Side-chain swaps in a minibinder against a Riemerella anatipestifer protein

The surface this binder covers is a patch of β-strands with a loop alongside, mixing hydrophobic side chains, lysines and exposed backbone. It belongs to a T9SS type A sorting domain-containing protein from Riemerella anatipestifer, and the sequence shown may be a single domain of it. All structures and changes in binding described here are computed, and none is measured.

Target sequence: MDDIVVTETTMSVSNINAKKINLVKNTVVDTQLLFGADADIKIYNVNGQLVKSAKVNNGEALNLSSLPKGVYIVSGEVNGEKVSQKIIKK

Starting binder, 92 residues: SLEDYMDLMRLRKLTDRLEKLAKADDPKDDPEVIKTLRKMRKTLMKDEYIKDKKLLKRAKKYGKKVKKRPNPQVRQVAEVLLLALMIVENNQ

The predicted pose of the binder on its target:
Amino acid sequence: MDDIVVTETTMSVSNINAKKINLVKNTVVDTQLLFGADADIKIYNVNGQLVKSAKVNNGEALNLSSLPKGVYIVSGEVNGEKVSQKIIKK
Amino acid sequence: SLEDYMDLMRLRKLTDRLEKLAKADDPKDDPEVIKTLRKMRKTLMKDEYIKDKKLLKRAKKYGKKVKKRPNPQVRQVAEVLLLALMIVENNQ
Repeated sequence: MDDIVVTETTMSVSNINAKKINLVKNTVVDTQLLFGADADIKIYNVNGQLVKSAKVNNGEALNLSSLPKGVYIVSGEVNGEKVSQKIIKK
Repeated sequence: SLEDYMDLMRLRKLTDRLEKLAKADDPKDDPEVIKTLRKMRKTLMKDEYIKDKKLLKRAKKYGKKVKKRPNPQVRQVAEVLLLALMIVENNQ
């Protein structure tokens, strides 16, 4: 029950809350967006326009230096579950 | 805070408008649907800690309804609204 997610271990994959799977490791991005999952990801700007699309692996970084400063939504699908995170590009 | 209250009221007003547009289901109003969806997403991304599960459920319902429209721009903008709603729902 509860957000036992605080006690997530490398061995306890079955205990993860699918809605809380983090796609990216750093939500404030200077130049590099770091991924914590394998996914086909899409990044959208505040107007809803797609600005990046890539296939990434866990531990991979994507260079966002070309993107203007602002708020973006990063989405992907991890183990069949859609995930979405807000990021702030500096 | 006052800003949180204003953001909640803005989202409620936009959701009321989206509901009316969704129920009318008239492709001639697609430009207004797109405008409404974008404003809702902007509000949600500005204040992702809005606390009103009933309002978020309504926004999701009508976002999904307009996503079924044949206009691909409406479908794309509705999808991004649903992604923004997912973020805010995770903060409840």

The target's strands contribute Y44, V71, I73, S75 and the stretch from K82 to K86, while the loop runs from N45 to L50. The binder meets them mainly with its second and fourth helices. Each trial is compared with the parent sequence, meaning the best design so far.

1. What does L83Q do to the complex? The binder's L83, on helix 4, rests against the target's Y44, S75, K82 and S84, and its backbone hydrogen-bonds to S84. Predicted binding is much weaker, and the parent sequence stays. The variant has no reliable docked position, so its contacts cannot be read. Glutamine is close to leucine in size, but its amide needs hydrogen-bond partners and probably suits a spot against an aromatic ring poorly.

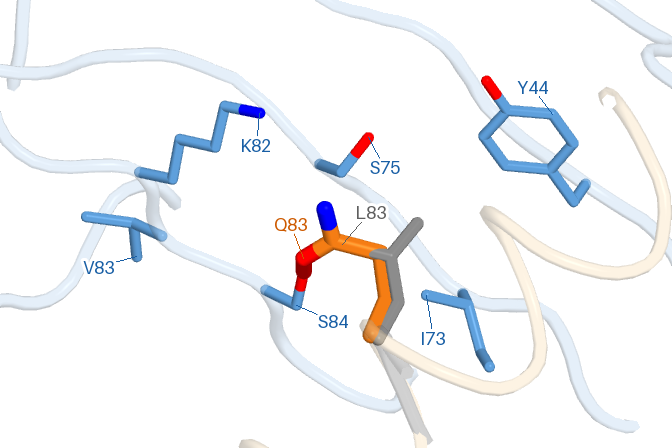
L83Q beside target Y44, I73, S75, K82, V83 and S84, with the old side chain in gray, the new one in orange and the target's residues in blue. In every panel, a dashed line is a polar contact in that particular model; the text counts only contacts that most of the models share.

2. How does L83K fare at the same position? Lysine offers a long hydrocarbon stem and a charged tip in place of the leucine lying on the target's Y44, S75, K82 and S84. The calculation strongly disfavors it, and it is dropped. Again the binder's placement is uncertain. Partly burying a positive charge next to the target's own K82 is a plausible cost.

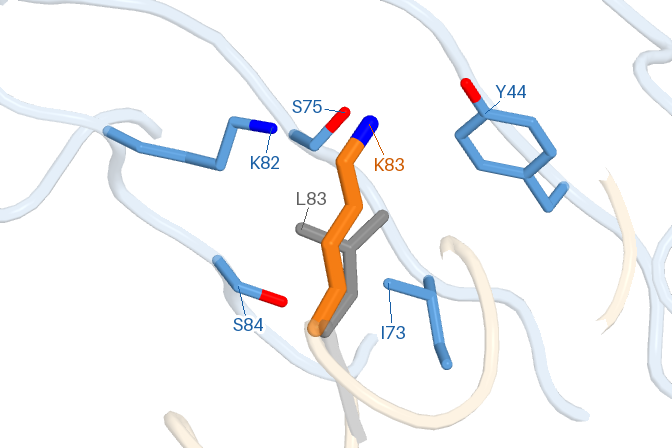
L83K, laid onto the earlier design's pose, with target Y44, I73, S75, K82 and S84.

3. What about L83I, which exchanges the leucine on those same four target residues for its isomer? The swap is computed to be unfavorable, though less so than the polar ones, and leucine stays. No dependable pose emerges here either. Taken together, the three trials suggest that both hydrophobicity and shape matter. Isoleucine branches right beside the backbone, so it fills space differently and is less at home in a helix.

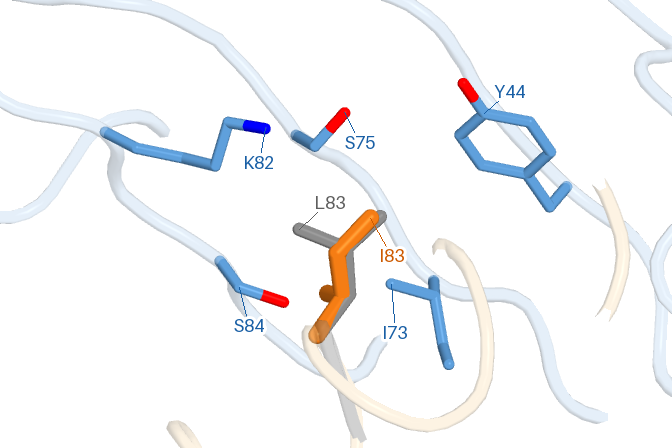
L83I, laid onto the earlier design's pose, with target Y44, I73, S75, K82 and S84.

4. One turn along helix 4, the binder's M86 lies over the target's K82, V83 and S84. What follows from M86L? It is predicted to boost binding and enters the parent sequence. Leucine touches the same three residues, so the contacts alone do not explain the gain. One possibility is that it covers the strand while giving up less freedom of motion than flexible methionine.

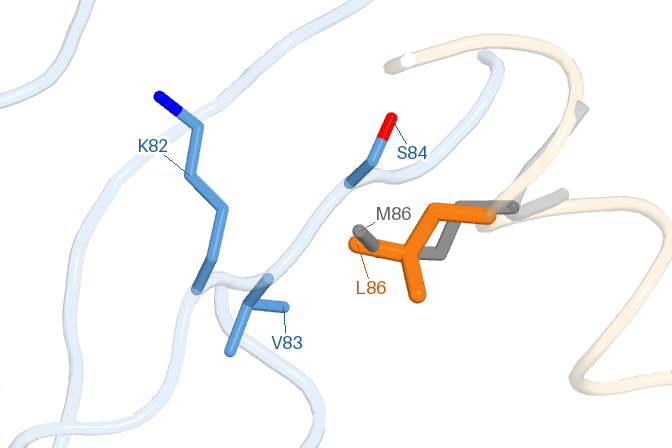
M86L with target K82, V83 and S84.

5. Does R17K matter? The binder's R17 sits on helix 1 and has no lasting contact with the target. Predicted binding is essentially unchanged, and arginine is retained. The lysine makes no steady contact either, and exchanging one positive side chain for another away from the interface probably leaves little for the target to sense.

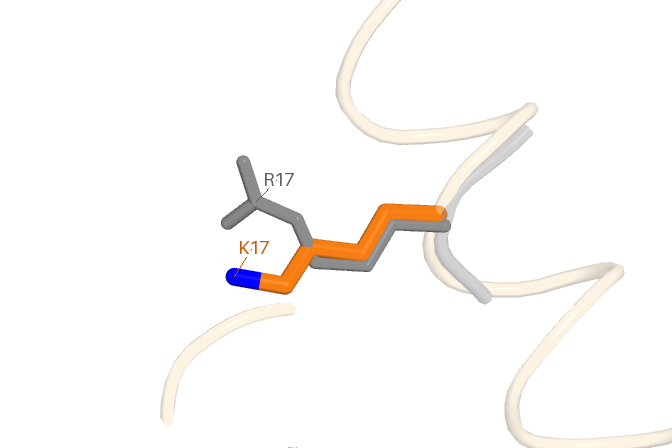
R17K, with no target residue near enough to be drawn.

6. The binder's E48, in a loop after helix 2, leans on the target's K86 and forms a salt bridge with it. What is the effect of E48V? The swap is predicted to destabilize the complex and is set aside. Valine keeps no steady hold on the target. It is short and uncharged, so losing the partner for K86 is the likely cause.

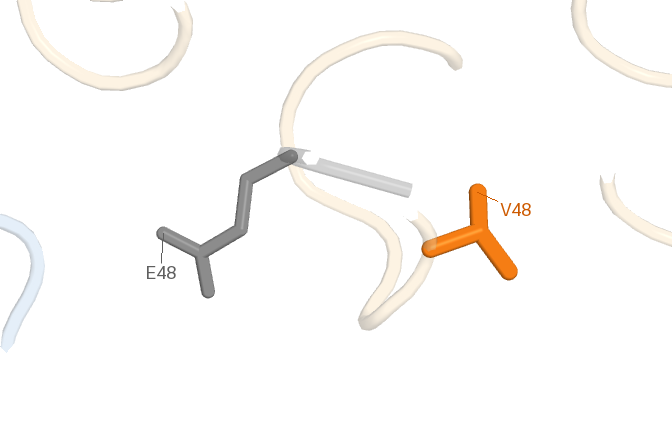
E48V, with the old binder laid onto the new pose and no target residue near enough to be drawn.

7. What happens when M9K/Q73K/A84M are made together? The binder's M9 on helix 1 and Q73 on helix 4 have no steady target contacts, while its A84, also on helix 4, just grazes the target's I73. The combination is favored by the calculation, and all three swaps carry forward. Neither lysine settles on the target, but M84 now presses on I73. The binder's M45 gains contact with the target's V46 and V71 while ceasing to pack on K86, and the binder's V80 reaches V46. Hydrogen bonds from the binder's R41 and Q76 to the target's loop backbone disappear. More hydrophobic contact might account for the gain, but this trial cannot assign it to any one swap.

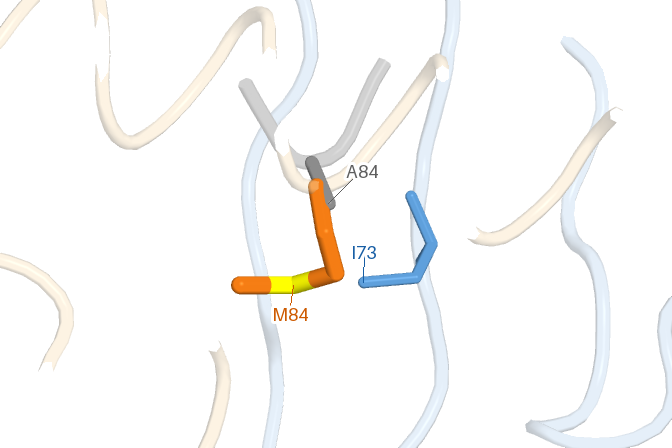
A84M with target I73.

8. How does R41T/M45F/Q76S compare? On helix 2, the binder's R41 touches the target's V46, and M45 covers V46, V71 and I73. On helix 4, Q76 rests on the target's G48. The calculation finds about the same binding, so the parent sequence stands. F45 keeps methionine's partners and adds the target's K86, whereas the shorter T41 and S76 only brush V46 and G48. The binder's R38 also picks up a hydrogen bond to the backbone of the target's N47. Gains and losses may cancel, or each swap may simply matter little.

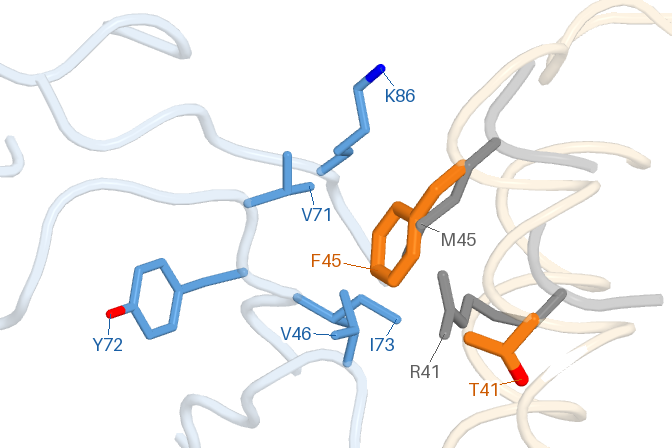
M45F and R41T with target V46, V71, Y72, I73 and K86.

9. What comes of Q76L/L86Y/I87L, all on helix 4? The binder's Q76 meets the target's G48, L86 lies on K82, V83 and S84, and I87 lies on S84, Q85 and K86. This set is computed to be highly unfavorable and is discarded. The model cannot place the variant with confidence. A bulky tyrosine or a reshaped side chain at 87 could disturb the fit along the strand, and leucine at 76 removes a polar group near the loop, but the three effects cannot be separated.

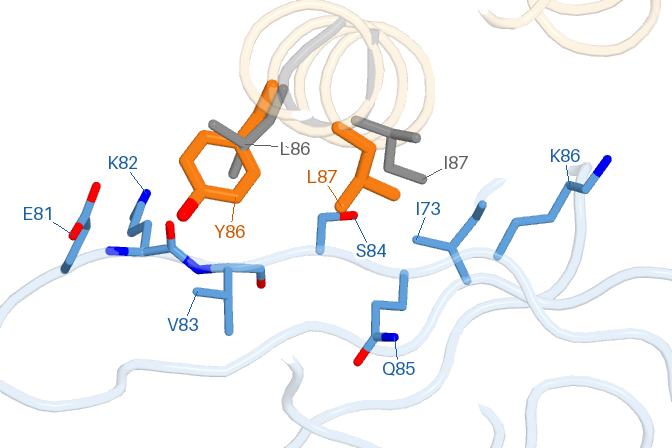
I87L and L86Y, laid onto the earlier design's pose, with target I73, E81, K82, V83, S84, Q85 and K86.

10. What does E48I do, putting a hydrophobe larger than valine where the binder's glutamate pairs with the target's K86? It is predicted to diminish binding sharply, and glutamate stays. Isoleucine finds no stable contact. The binder's neighboring D47 takes over the salt bridge, yet its M45 slips off the target's I73 and its V80 off G48. A bridge from the adjacent position apparently cannot hold the same arrangement.

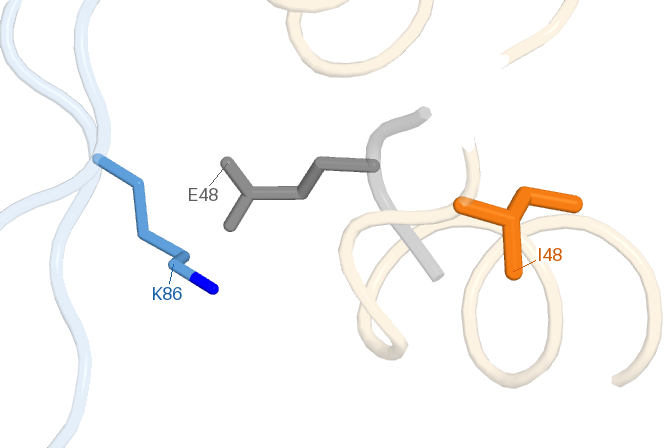
E48I with target K86.

11. The binder's R41 still rests on the target's V46. How does R41I turn out? Predicted binding is stronger, and I41 joins the parent sequence. The isoleucine itself only skims the target's V46 and G48, and the clearer changes are nearby. The binder's R38 settles against the target's N47 and hydrogen-bonds to its backbone, and the binder's K42 reaches V46, while a few helix 4 contacts lapse. Removing a long, charged neighbor may let R38 seat better. The same hydrogen bond appeared in the variant carrying T41, though without a net gain, so it may be only part of the explanation.

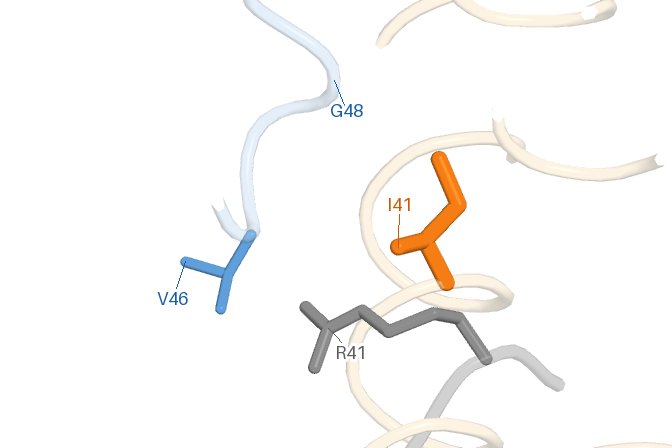
R41I with target V46 and G48.

12. What is the result of R38S? The binder's R38, on helix 2, lies against the target's N47 and hydrogen-bonds to its backbone. The swap is predicted to destabilize the complex severely and is not kept. Serine makes only glancing contact with the target's V46 and N47. Its hydroxyl can donate a hydrogen bond, but the side chain is probably too short to deliver it.

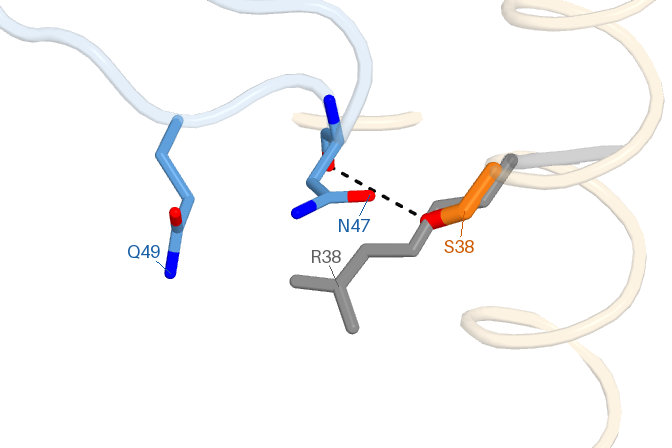
R38S with target N47 and Q49.

13. With R38K, the binder residue that packs against and hydrogen-bonds to the target's N47 stays long and positive. How does that compare? Binding is predicted to be far weaker, so arginine remains. Lysine still touches N47, but the backbone hydrogen bond is gone. Charge and contact appear insufficient without the reach and geometry of arginine's flat guanidinium group.

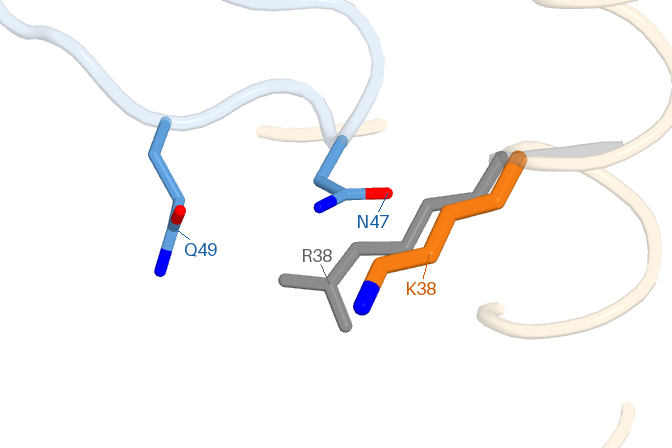
R38K with target N47 and Q49.

14. And R38H, which puts a ring capable of hydrogen bonding in place of the arginine on the target's N47? It is heavily disfavored by the calculation and is dropped. Histidine scarcely reaches the target's V46 and N47. The binder's K42 also loses its contact with V46 and its hydrogen bond to N47, and small gains on helix 4 do not seem to compensate. All three replacements lack the bond to the N47 backbone, which points to it as an anchor.

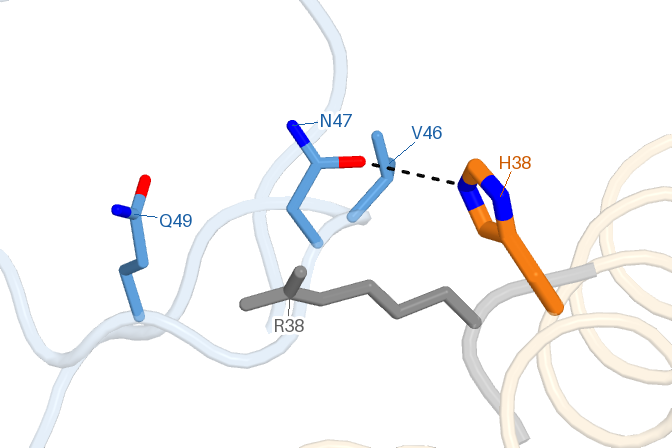
R38H with target V46, N47 and Q49.

15. What does E48D do, shortening by one carbon the binder's acid that leans on and pairs with the target's K86? The computed effect is neutral, and the parent sequence keeps glutamate. Aspartate preserves the salt bridge, although the packing against K86 is lost. Set beside valine and isoleucine, this suggests that negative charge matters more here than length.

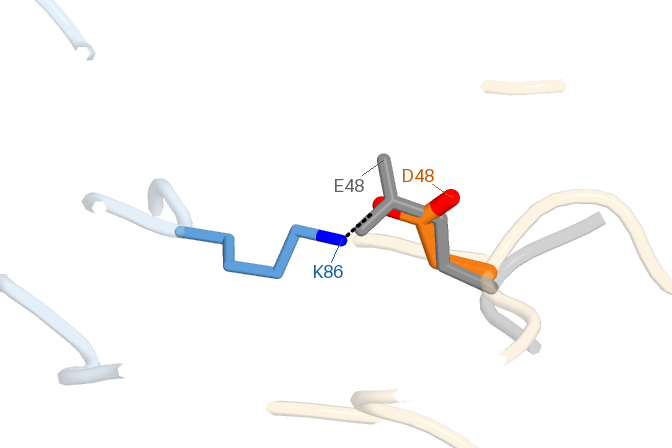
E48D with target K86.

16. The binder's M84 presses on the target's I73. What happens with M84A, which restores the starting residue? The swap is predicted to stabilize the complex and is adopted. Alanine only grazes the target's I73 and S84, but its neighbors gain: the binder's I41 packs against V46, M45 against K86, and L86 against S84. A small side chain may let both helices settle more closely. Methionine is therefore no asset in this background, which casts doubt on its part in the gain of trial 7.

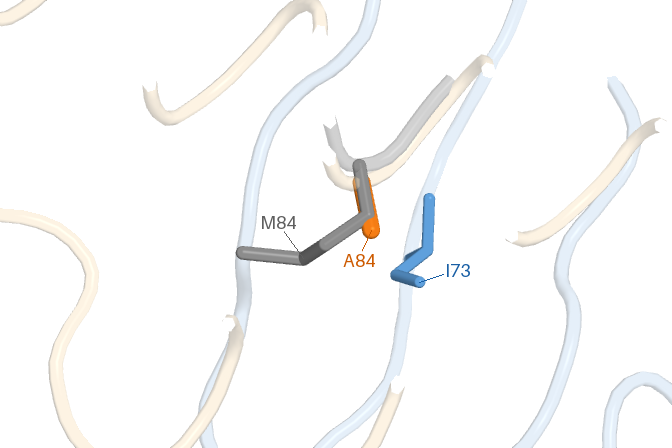
M84A with target I73.

The best design overall is the one from trial 16, which differs from the start by M9K/R41I/Q73K/M86L. Its predicted binding is much stronger than the starting binder's, and its interface is modelled with confidence.

Final binder: SLEDYMDLKRLRKLTDRLEKLAKADDPKDDPEVIKTLRKMIKTLMKDEYIKDKKLLKRAKKYGKKVKKRPNPKVRQVAEVLLLALLIVENNQ

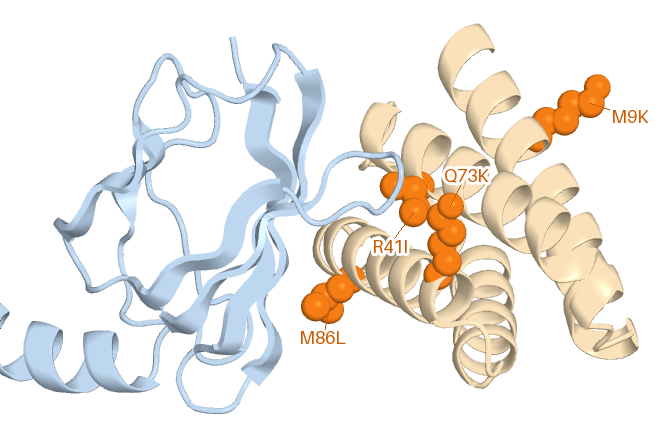
The whole final complex, with the target in pale blue, the binder in pale orange and the side chains that differ from the start as orange spheres.

Against this target, the predictions favor a hydrophobic face on the strands with a polar anchor on either side. On helix 4 they favor leucine at binder position 83, against the target's Y44, S75, K82 and S84, leucine over methionine at 86, and alanine over methionine at 84. The binder's M45, V80 and I87 complete that face, though none is tested alone. At the target's loop, the predictions favor arginine at binder position 38 for the N47 backbone, with isoleucine at 41 beside V46. At the target's K86, they favor an acid at binder position 48, either glutamate or aspartate. They argue against glutamine, lysine or isoleucine at 83, valine or isoleucine at 48, the combined Q76L/L86Y/I87L, and every replacement tried for R38, even lysine.